# Designing a minibinder against NusB

The target is the transcription antitermination protein NusB from a Rhodospirillaceae bacterium.

Target sequence: MADQESSSSRSAGNASRSTARLAAVQALYQHAIAGTPVERIISEGIHHSFAGALDDQELVPPDRALFARIVRGVHARRADLDGLVDGALEGSWSRDRLETLLVAILRAGCWELLDAADPPTRIVIKDYIDLTHAFFAGREPGMVNAVLDKIARRVRDDLAPAGAASTDG

Starting binder sequence: MTNKELQELKKNMDKLIERYVKNTGSPNAKYVRIFFDTFFDILEKLDEEEIEKLLDKHKDEFEYIFKRLKKAI

Structure prediction before any mutation:
Amino acid sequence: MADQESSSSRSAGNASRSTARLAAVQALYQHAIAGTPVERIISEGIHHSFAGALDDQELVPPDRALFARIVRGVHARRADLDGLVDGALEGSWSRDRLETLLVAILRAGCWELLDAADPPTRIVIKDYIDLTHAFFAGREPGMVNAVLDKIARRVRDDLAPAGAASTDG
Amino acid sequence: MTNKELQELKKNMDKLIERYVKNTGSPNAKYVRIFFDTFFDILEKLDEEEIEKLLDKHKDEFEYIFKRLKKAI
Repeated sequence: MADQESSSSRSAGNASRSTARLAAVQALYQHAIAGTPVERIISEGIHHSFAGALDDQELVPPDRALFARIVRGVHARRADLDGLVDGALEGSWSRDRLETLLVAILRAGCWELLDAADPPTRIVIKDYIDLTHAFFAGREPGMVNAVLDKIARRVRDDLAPAGAASTDG
Repeated sequence: MTNKELQELKKNMDKLIERYVKNTGSPNAKYVRIFFDTFFDILEKLDEEEIEKLLDKHKDEFEYIFKRLKKAI
């Protein structure tokens, strides 16, 4: 009983953060395609389409603080994030040629890896890969995994240093 | 694109997404529904010329996702 309640509570928190990541990627996408100022998107809160999914109980309510932090953080640090993404892309991949949604996923994932270590790196990367899988079936999820893993190895303590990852290769 | 054409596209996409969500059973599939609902709400606030420009700019991305949803059914 107690173990299940604790597990349920932790699962609800993880689901709340997953919803926030989806909402943040959506907000970044809206900004990119429609030009809506990010502070307007944040002040309007979670888009009403999420309200419908919440009413249907397909999603749990999002972690609103995380949502706002991702959107503001990506907006404030876009040039730095794009530089890290550009440096992590390999082969024929180029950020300028990626789909708008894919760029939003990479920016949000990169920012969250830089921001904090509250969720383990593996959980953060998995959520953004899951978002990518929802929309892309080709090589895109593998690329997102490789990019975010490479960035994480440079900025997160719970993974091997970037140099070690290179030599293990 | 006229508002009537947009509503018809939205209706067809809603049907496709609903079948995709039902057929896959994956929690990730509902992300597609929410994303497209939001996308159409954005388009509904634009005039016909703005809608056409936005759809043309993002057409390849939209067609890719649409093709994937159809293939998964």

Every structure and every effect on binding described here is computed, not measured.

## Round 1

Binder helix 2 takes four changes: Y31->D, V32->A, F35->W and D41->E. On the target, L22, L131 and A134 meet the original tyrosine, A134 and F135 the valine, Q26, Y29, L101 and F135 the phenylalanine, and H48 the aspartate.

The variant ranks far lower, and the starting design remains the current lead. No reliable pose emerges. A carboxylate among leucines is probably costly, though any of the four changes could contribute.

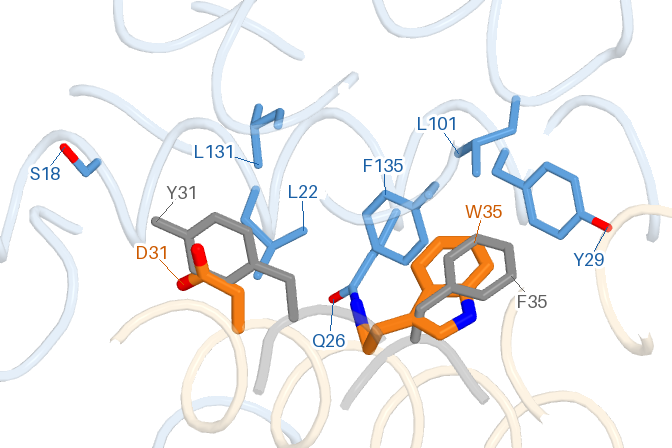
F35->W and Y31->D near target L22, Y29, L131 and F135, with old side chains gray, new ones orange and target residues blue. Each close-up shows one of several predicted models, with close polar atoms joined by dashes; some don't hold up in repeat predictions, and the text doesn't count them.

## Round 2

In helix 3, Y64->R replaces a ring that rests against target F136.

Predicted affinity is higher, and the change is kept. The arginine forms a salt bridge with target E99, as binder R68 now does too, while the bridge from binder R33 to target E58 disappears. Positive charge seems to suit this acidic spot.

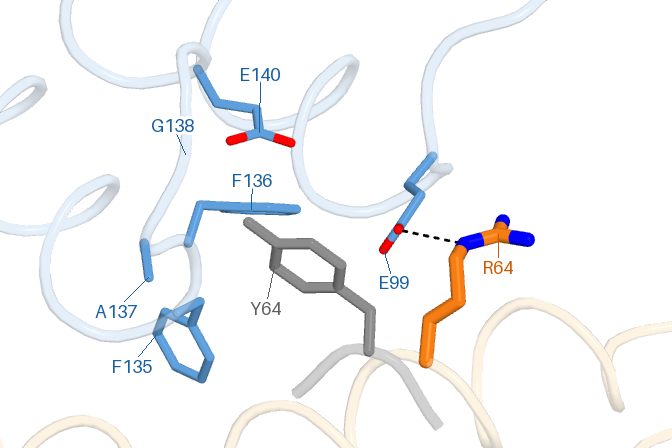
Y64->R beside target E99, F136 and E140.

## Round 3

I34->S, T38->F and H58->Q come together. The isoleucine contacts target L22, Q26, F50, A53 and L59, the threonine hydrogen-bonds to target Q26 and S49, and the histidine touches target I33.

The combination is computed to be favorable and becomes the current lead. The serine hydrogen-bonds to target Q26, the phenylalanine lies across target Q26 and Q30, and the glutamine bonds to target Y29 while still touching I33. The broad ring and new polar contacts may outweigh the lost isoleucine surface, but their shares cannot be separated here.

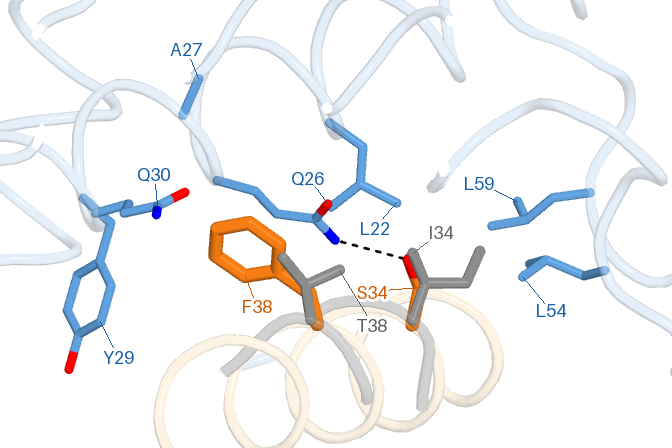
I34->S and T38->F near target L22, Q26 and Q30.

## Round 4

This round combines F35->L, E61->V, R64->D and R68->K. Binder F35 touches target Y29 and F135, and binder E61 sits against target E99 and T100. The two arginines reach target H133 and F135 through A137, and the first also pairs with E99.

The variant is predicted to bind far more weakly and is dropped. Its placement is uncertain, but aspartate would plausibly repel target E99, and leucine may underfill the ring's space.

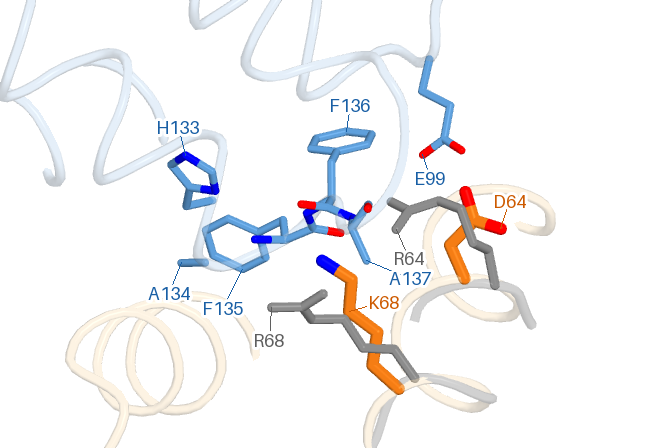
R68->K and R64->D overlaid on the earlier pose, near target E99, H133 and F136.

## Round 5

K30->R exchanges one basic side chain for another where the binder touches target L59.

Predicted affinity is essentially unchanged, so the lysine stays. Arginine keeps that contact and hydrogen-bonds to the backbone of target Q57, a loop interaction that may be worth little in competition with water.

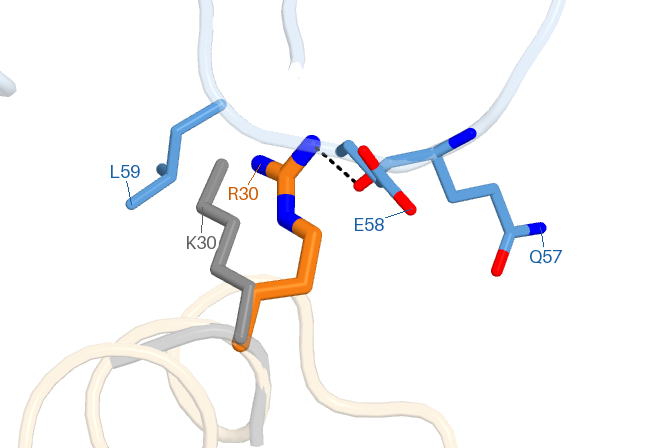
K30->R beside target Q57, E58 and L59.

## Round 6

N28->Q lengthens an amide touching target A134, and L54->I reshapes a side chain touching target I33.

The pair ranks higher and is carried forward. Both contacts persist, and the isoleucine also reaches target A34. A closer fit is possible, although so small a difference hardly explains the gain.

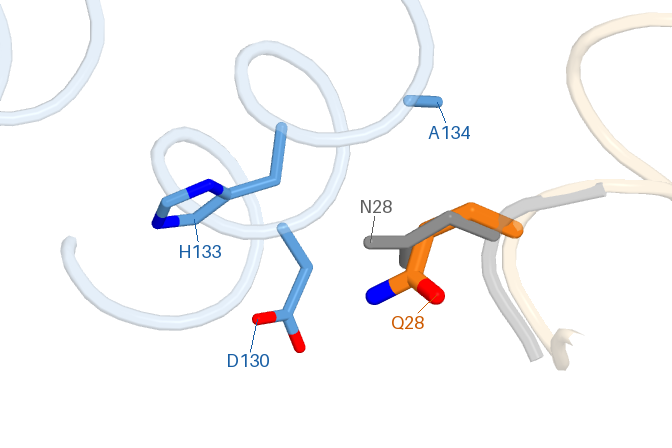
N28->Q near target D130, H133 and A134.

## Round 7

F35->I replaces the ring set among target Y29, L101 and F135, while R68->V replaces a hydrogen-bond donor to the backbone of target H133 and A134.

This is expected to be a much weaker binder, and the current lead stands. The complex cannot be modelled with confidence. Valine cannot make those side-chain bonds, and a β-branched isoleucine probably substitutes poorly for a flat ring.

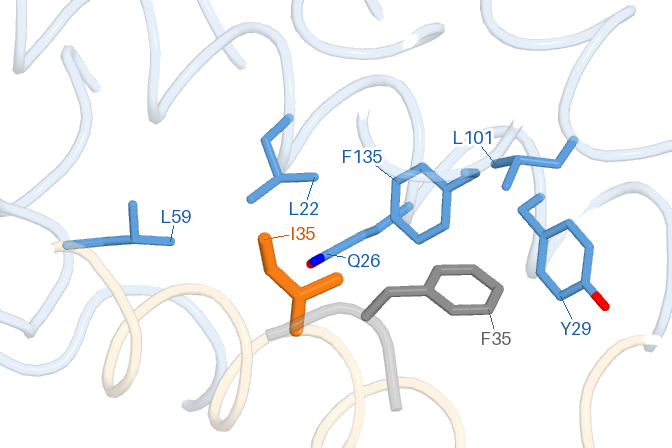
F35->I overlaid on the earlier pose, among target Y29, L101 and F135.

## Round 8

K30->I, R64->K and R68->H alter three basic residues. The lysine touches target Q57 and L59, binder R64 engages target E99, F135 and F136, and binder R68 bonds to the backbone of target H133 and A134.

The variant ranks about level and is not adopted. The isoleucine spreads over target L54 and Q57 through L59, the new lysine pairs with target E99 and E140, and the histidine retains the backbone bonds. The replacements may simply do equivalent work.

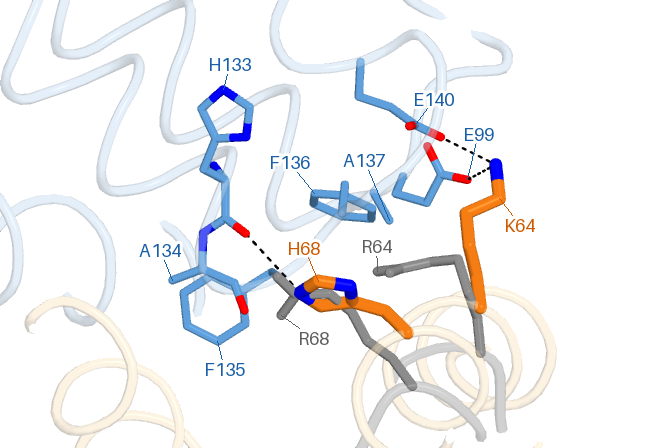
R68->H and R64->K near target E99, H133, A134 and E140.

## Round 9

V32->A, F35->L and K45->E all lie in helix 2. The valine contacts target A134 and F135, the phenylalanine meets target Y29, L101 and F135, and the lysine pairs with target E44.

Predicted affinity is far lower, and the set is discarded. No dependable binding mode is found. Shrinking two neighbors of target F135 may loosen the hydrophobic center, while the charge reversal could repel target E44.

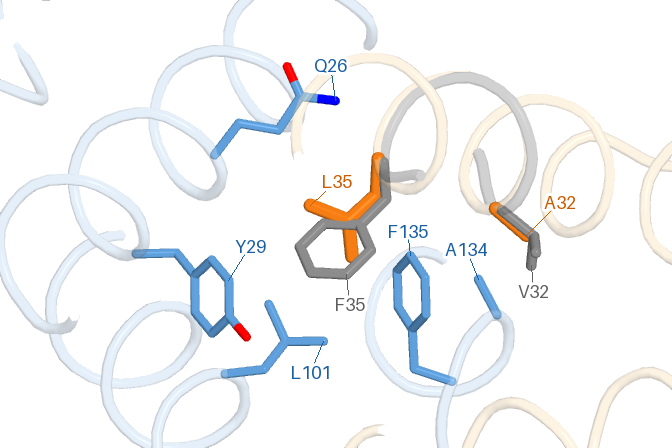
F35->L and V32->A near target Y29, L101, A134 and F135.

## Round 10

V32->Y enlarges the residue against target A134 and F135. R64->Y restores the starting tyrosine where arginine engages target E99, F135 and F136.

The pair is computed to be strongly unfavorable and is left behind. The tyrosines hydrogen-bond to the target backbone at A134 and A137, respectively, but the salt bridges to target E99 and E44 vanish. Losing the charge at binder position 64 probably hurts, consistent with round 2, and bulk at 32 may add strain.

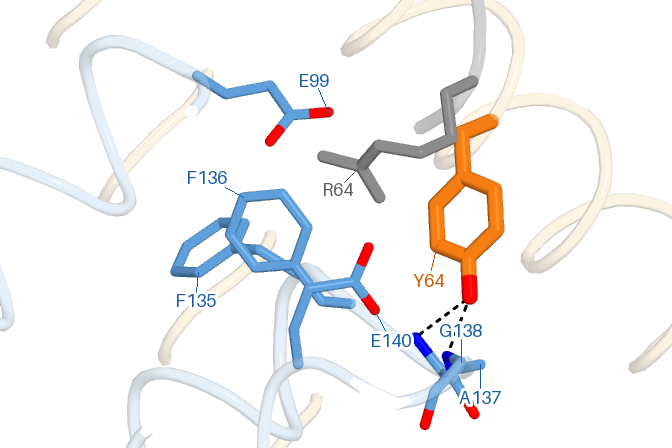
R64->Y beside target E99, F136 and A137.

## Round 11

The changes are I17->A, L46->Q, E61->L and R64->K. Binder I17 and L46 have no persistent target contact. The glutamate hydrogen-bonds to target T100 but lies near the like-charged E99, which is the arginine's salt-bridge partner.

The variant is predicted to bind more tightly, and all four changes enter the current lead. Binder L61 nestles among target Y29, E99, L101 and F136, and binder K64 bridges target E99 and E140. The alanine stays clear of the interface, and the glutamine only grazes target A34. Trading charge repulsion for hydrophobic contact at 61 is an attractive explanation, though that change is not isolated.

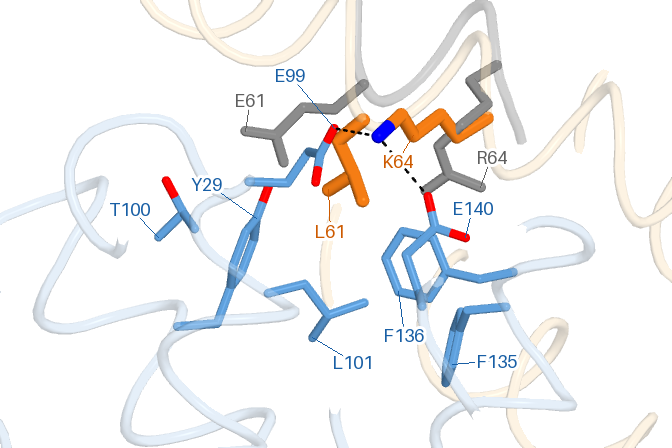
E61->L and R64->K among target Y29, E99, L101, F136 and E140.

## Round 12

K71->R replaces a lysine near the binder's C-terminus that leans on target A137.

The computed effect is about neutral, and lysine is retained. Arginine adds a hydrogen bond to the backbone of the same target residue, apparently of little value at the rim of the interface.

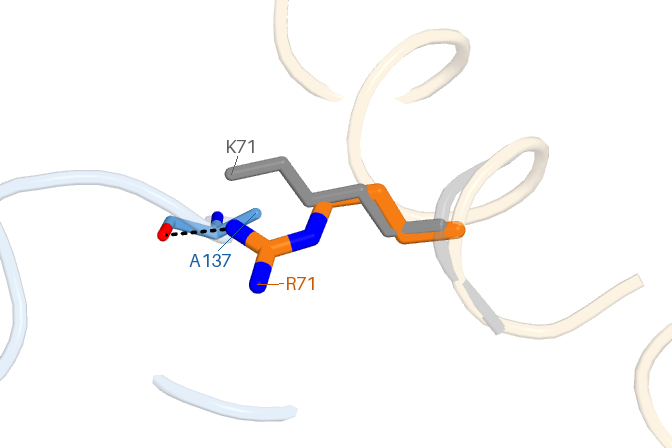
K71->R beside target A137.

## Round 13

F38->Y adds a hydroxyl to the ring lying over target Q26 and Q30.

The ranking hardly moves, so phenylalanine stays. Tyrosine preserves both contacts and hydrogen-bonds to target Q30, while binder R33 pairs with target D56. The shared ring probably supplies most of what this position contributes.

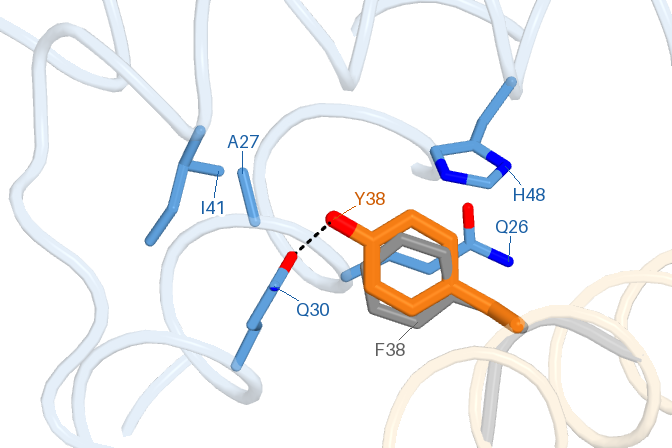
F38->Y near target Q26, Q30 and H48.

## Round 14

F38->I, F39->M, Q46->M and R68->Y are tried together. The first ring covers target Q26 and Q30, and the second covers Y29 and I33. The glutamine brushes target A34, and the arginine meets target H133 and F135 through A137.

The design is expected to be a far weaker binder and is set aside. With no trustworthy pose the cause is open, but removing adjacent aromatics could strip much of the contact surface from helix 2.

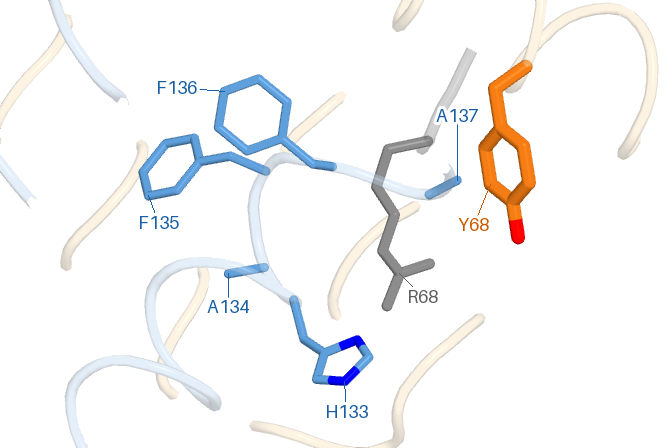
R68->Y overlaid on the earlier pose, beside target H133 through A137.

## Round 15

Here the changes are Y31->F, S34->V, I42->L and R68->Y. Binder Y31 contacts target L22, L59, L131, A134 and F135, and binder S34 bonds to target Q26. The isoleucine touches target Y29, Q30 and I33, and the arginine lies along target H133 and F135 through A137.

Predicted affinity is much lower, leaving the current lead in place. Binder F31 no longer reaches target A134 or F135. The valine trades target Q26 for A53, L54 and Q57, and the leucine trades target Y29 for A34. Because the new tyrosine preserves the arginine's contacts, the helix 2 losses look the likelier cause, though the missing charge could also matter.

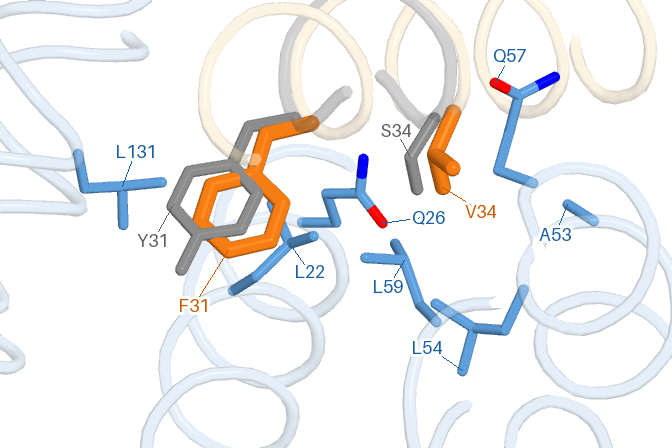
Y31->F and S34->V near target L22, Q26, A53, L59 and L131.

## Round 16

Q58->H returns the starting histidine to a site where glutamine touches and hydrogen-bonds to target Y29.

This single change ranks far lower, so glutamine is kept. Histidine still bonds to target Y29 and adds contact with I33, while binder I42 loses touch with that tyrosine. These contacts do not explain so large a drop, but the result suggests that glutamine contributes to the gain in round 3.

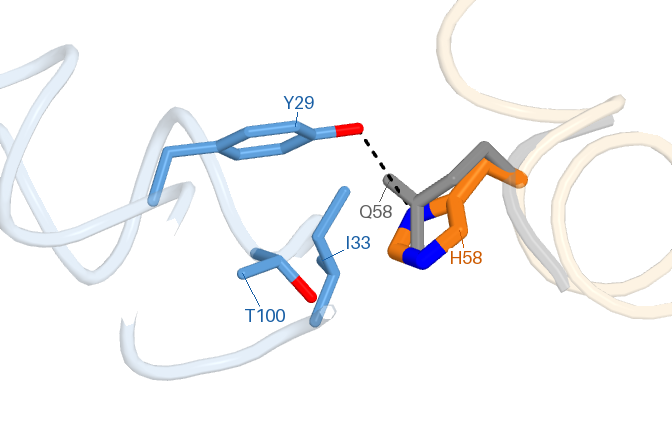
Q58->H near target Y29, I33 and T100.

## Round 17

K30->Y, F35->I, F62->K and R68->F span helices 2 and 3. The lysine pairs with target E58 and touches L59. Binder F35 sits among target Y29, L101 and F135, binder F62 only skims target Y29, and the arginine follows target H133 and F135 through A137.

The set is computed to be highly unfavorable and is rejected. No convincing pose results, as with every replacement of binder F35. Lysine at 62 might also disturb the binder's own core.

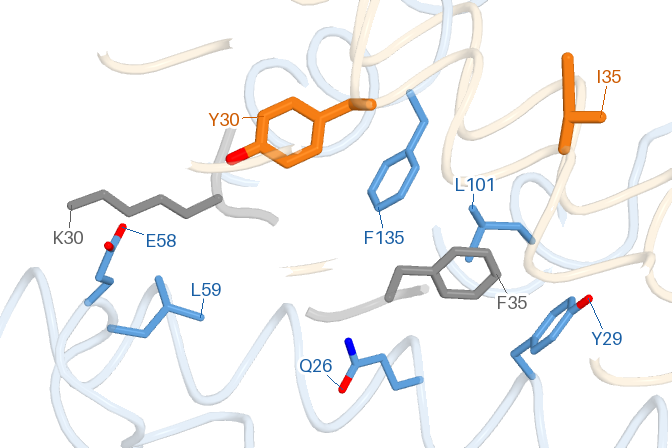
F35->I and K30->Y overlaid on the earlier pose, near target Y29, E58, L59 and F135.

## The final design

The best design is the one from round 11: MTNKELQELKKNMDKLAERYVKNTGSPQAKYVRSFFDFFFDILEKQDEEEIEKILDKQKDLFEKIFKRLKKAI

It carries I17->A, N28->Q, I34->S, T38->F, L46->Q, L54->I, H58->Q, E61->L and Y64->K. It ranks far higher than the start, and its interface is predicted with confidence.

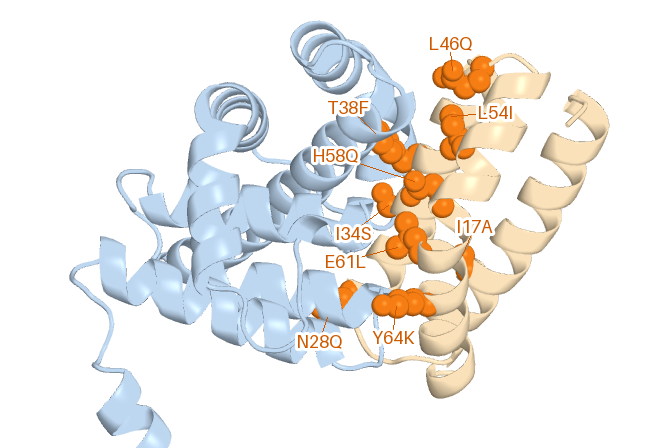
The final complex, with the target pale blue, the binder pale orange and side chains that differ from the start as orange spheres.

## What NusB wants from a binder

The predictions favor a hydrophobic, largely aromatic face on helix 2. Binder Y31, V32 and F35 cover target L22, L101, L131, A134 and F135, while binder F38, F39 and I42 cover target Q26, Y29, Q30 and I33. Position 38 accepts phenylalanine or tyrosine, and serine at 34 offers target Q26 a polar partner.

On helix 3, they favor glutamine over histidine at 58, facing target Y29, and a positive charge at 64, facing target E99. Both preferences rest on single changes. Leucine at 61 appears to suit its mostly hydrophobic surroundings, and arginine or histidine at 68 can bond to the target backbone.

The predictions give no reward for extra hydrogen bonds at binder positions 30, 38 or 71. They disfavor designs that replace binder F35 or Y31, resize V32, remove the rings at 38 and 39, or put acids opposite target E44 and E99, although each of these warnings comes from changes made in combination.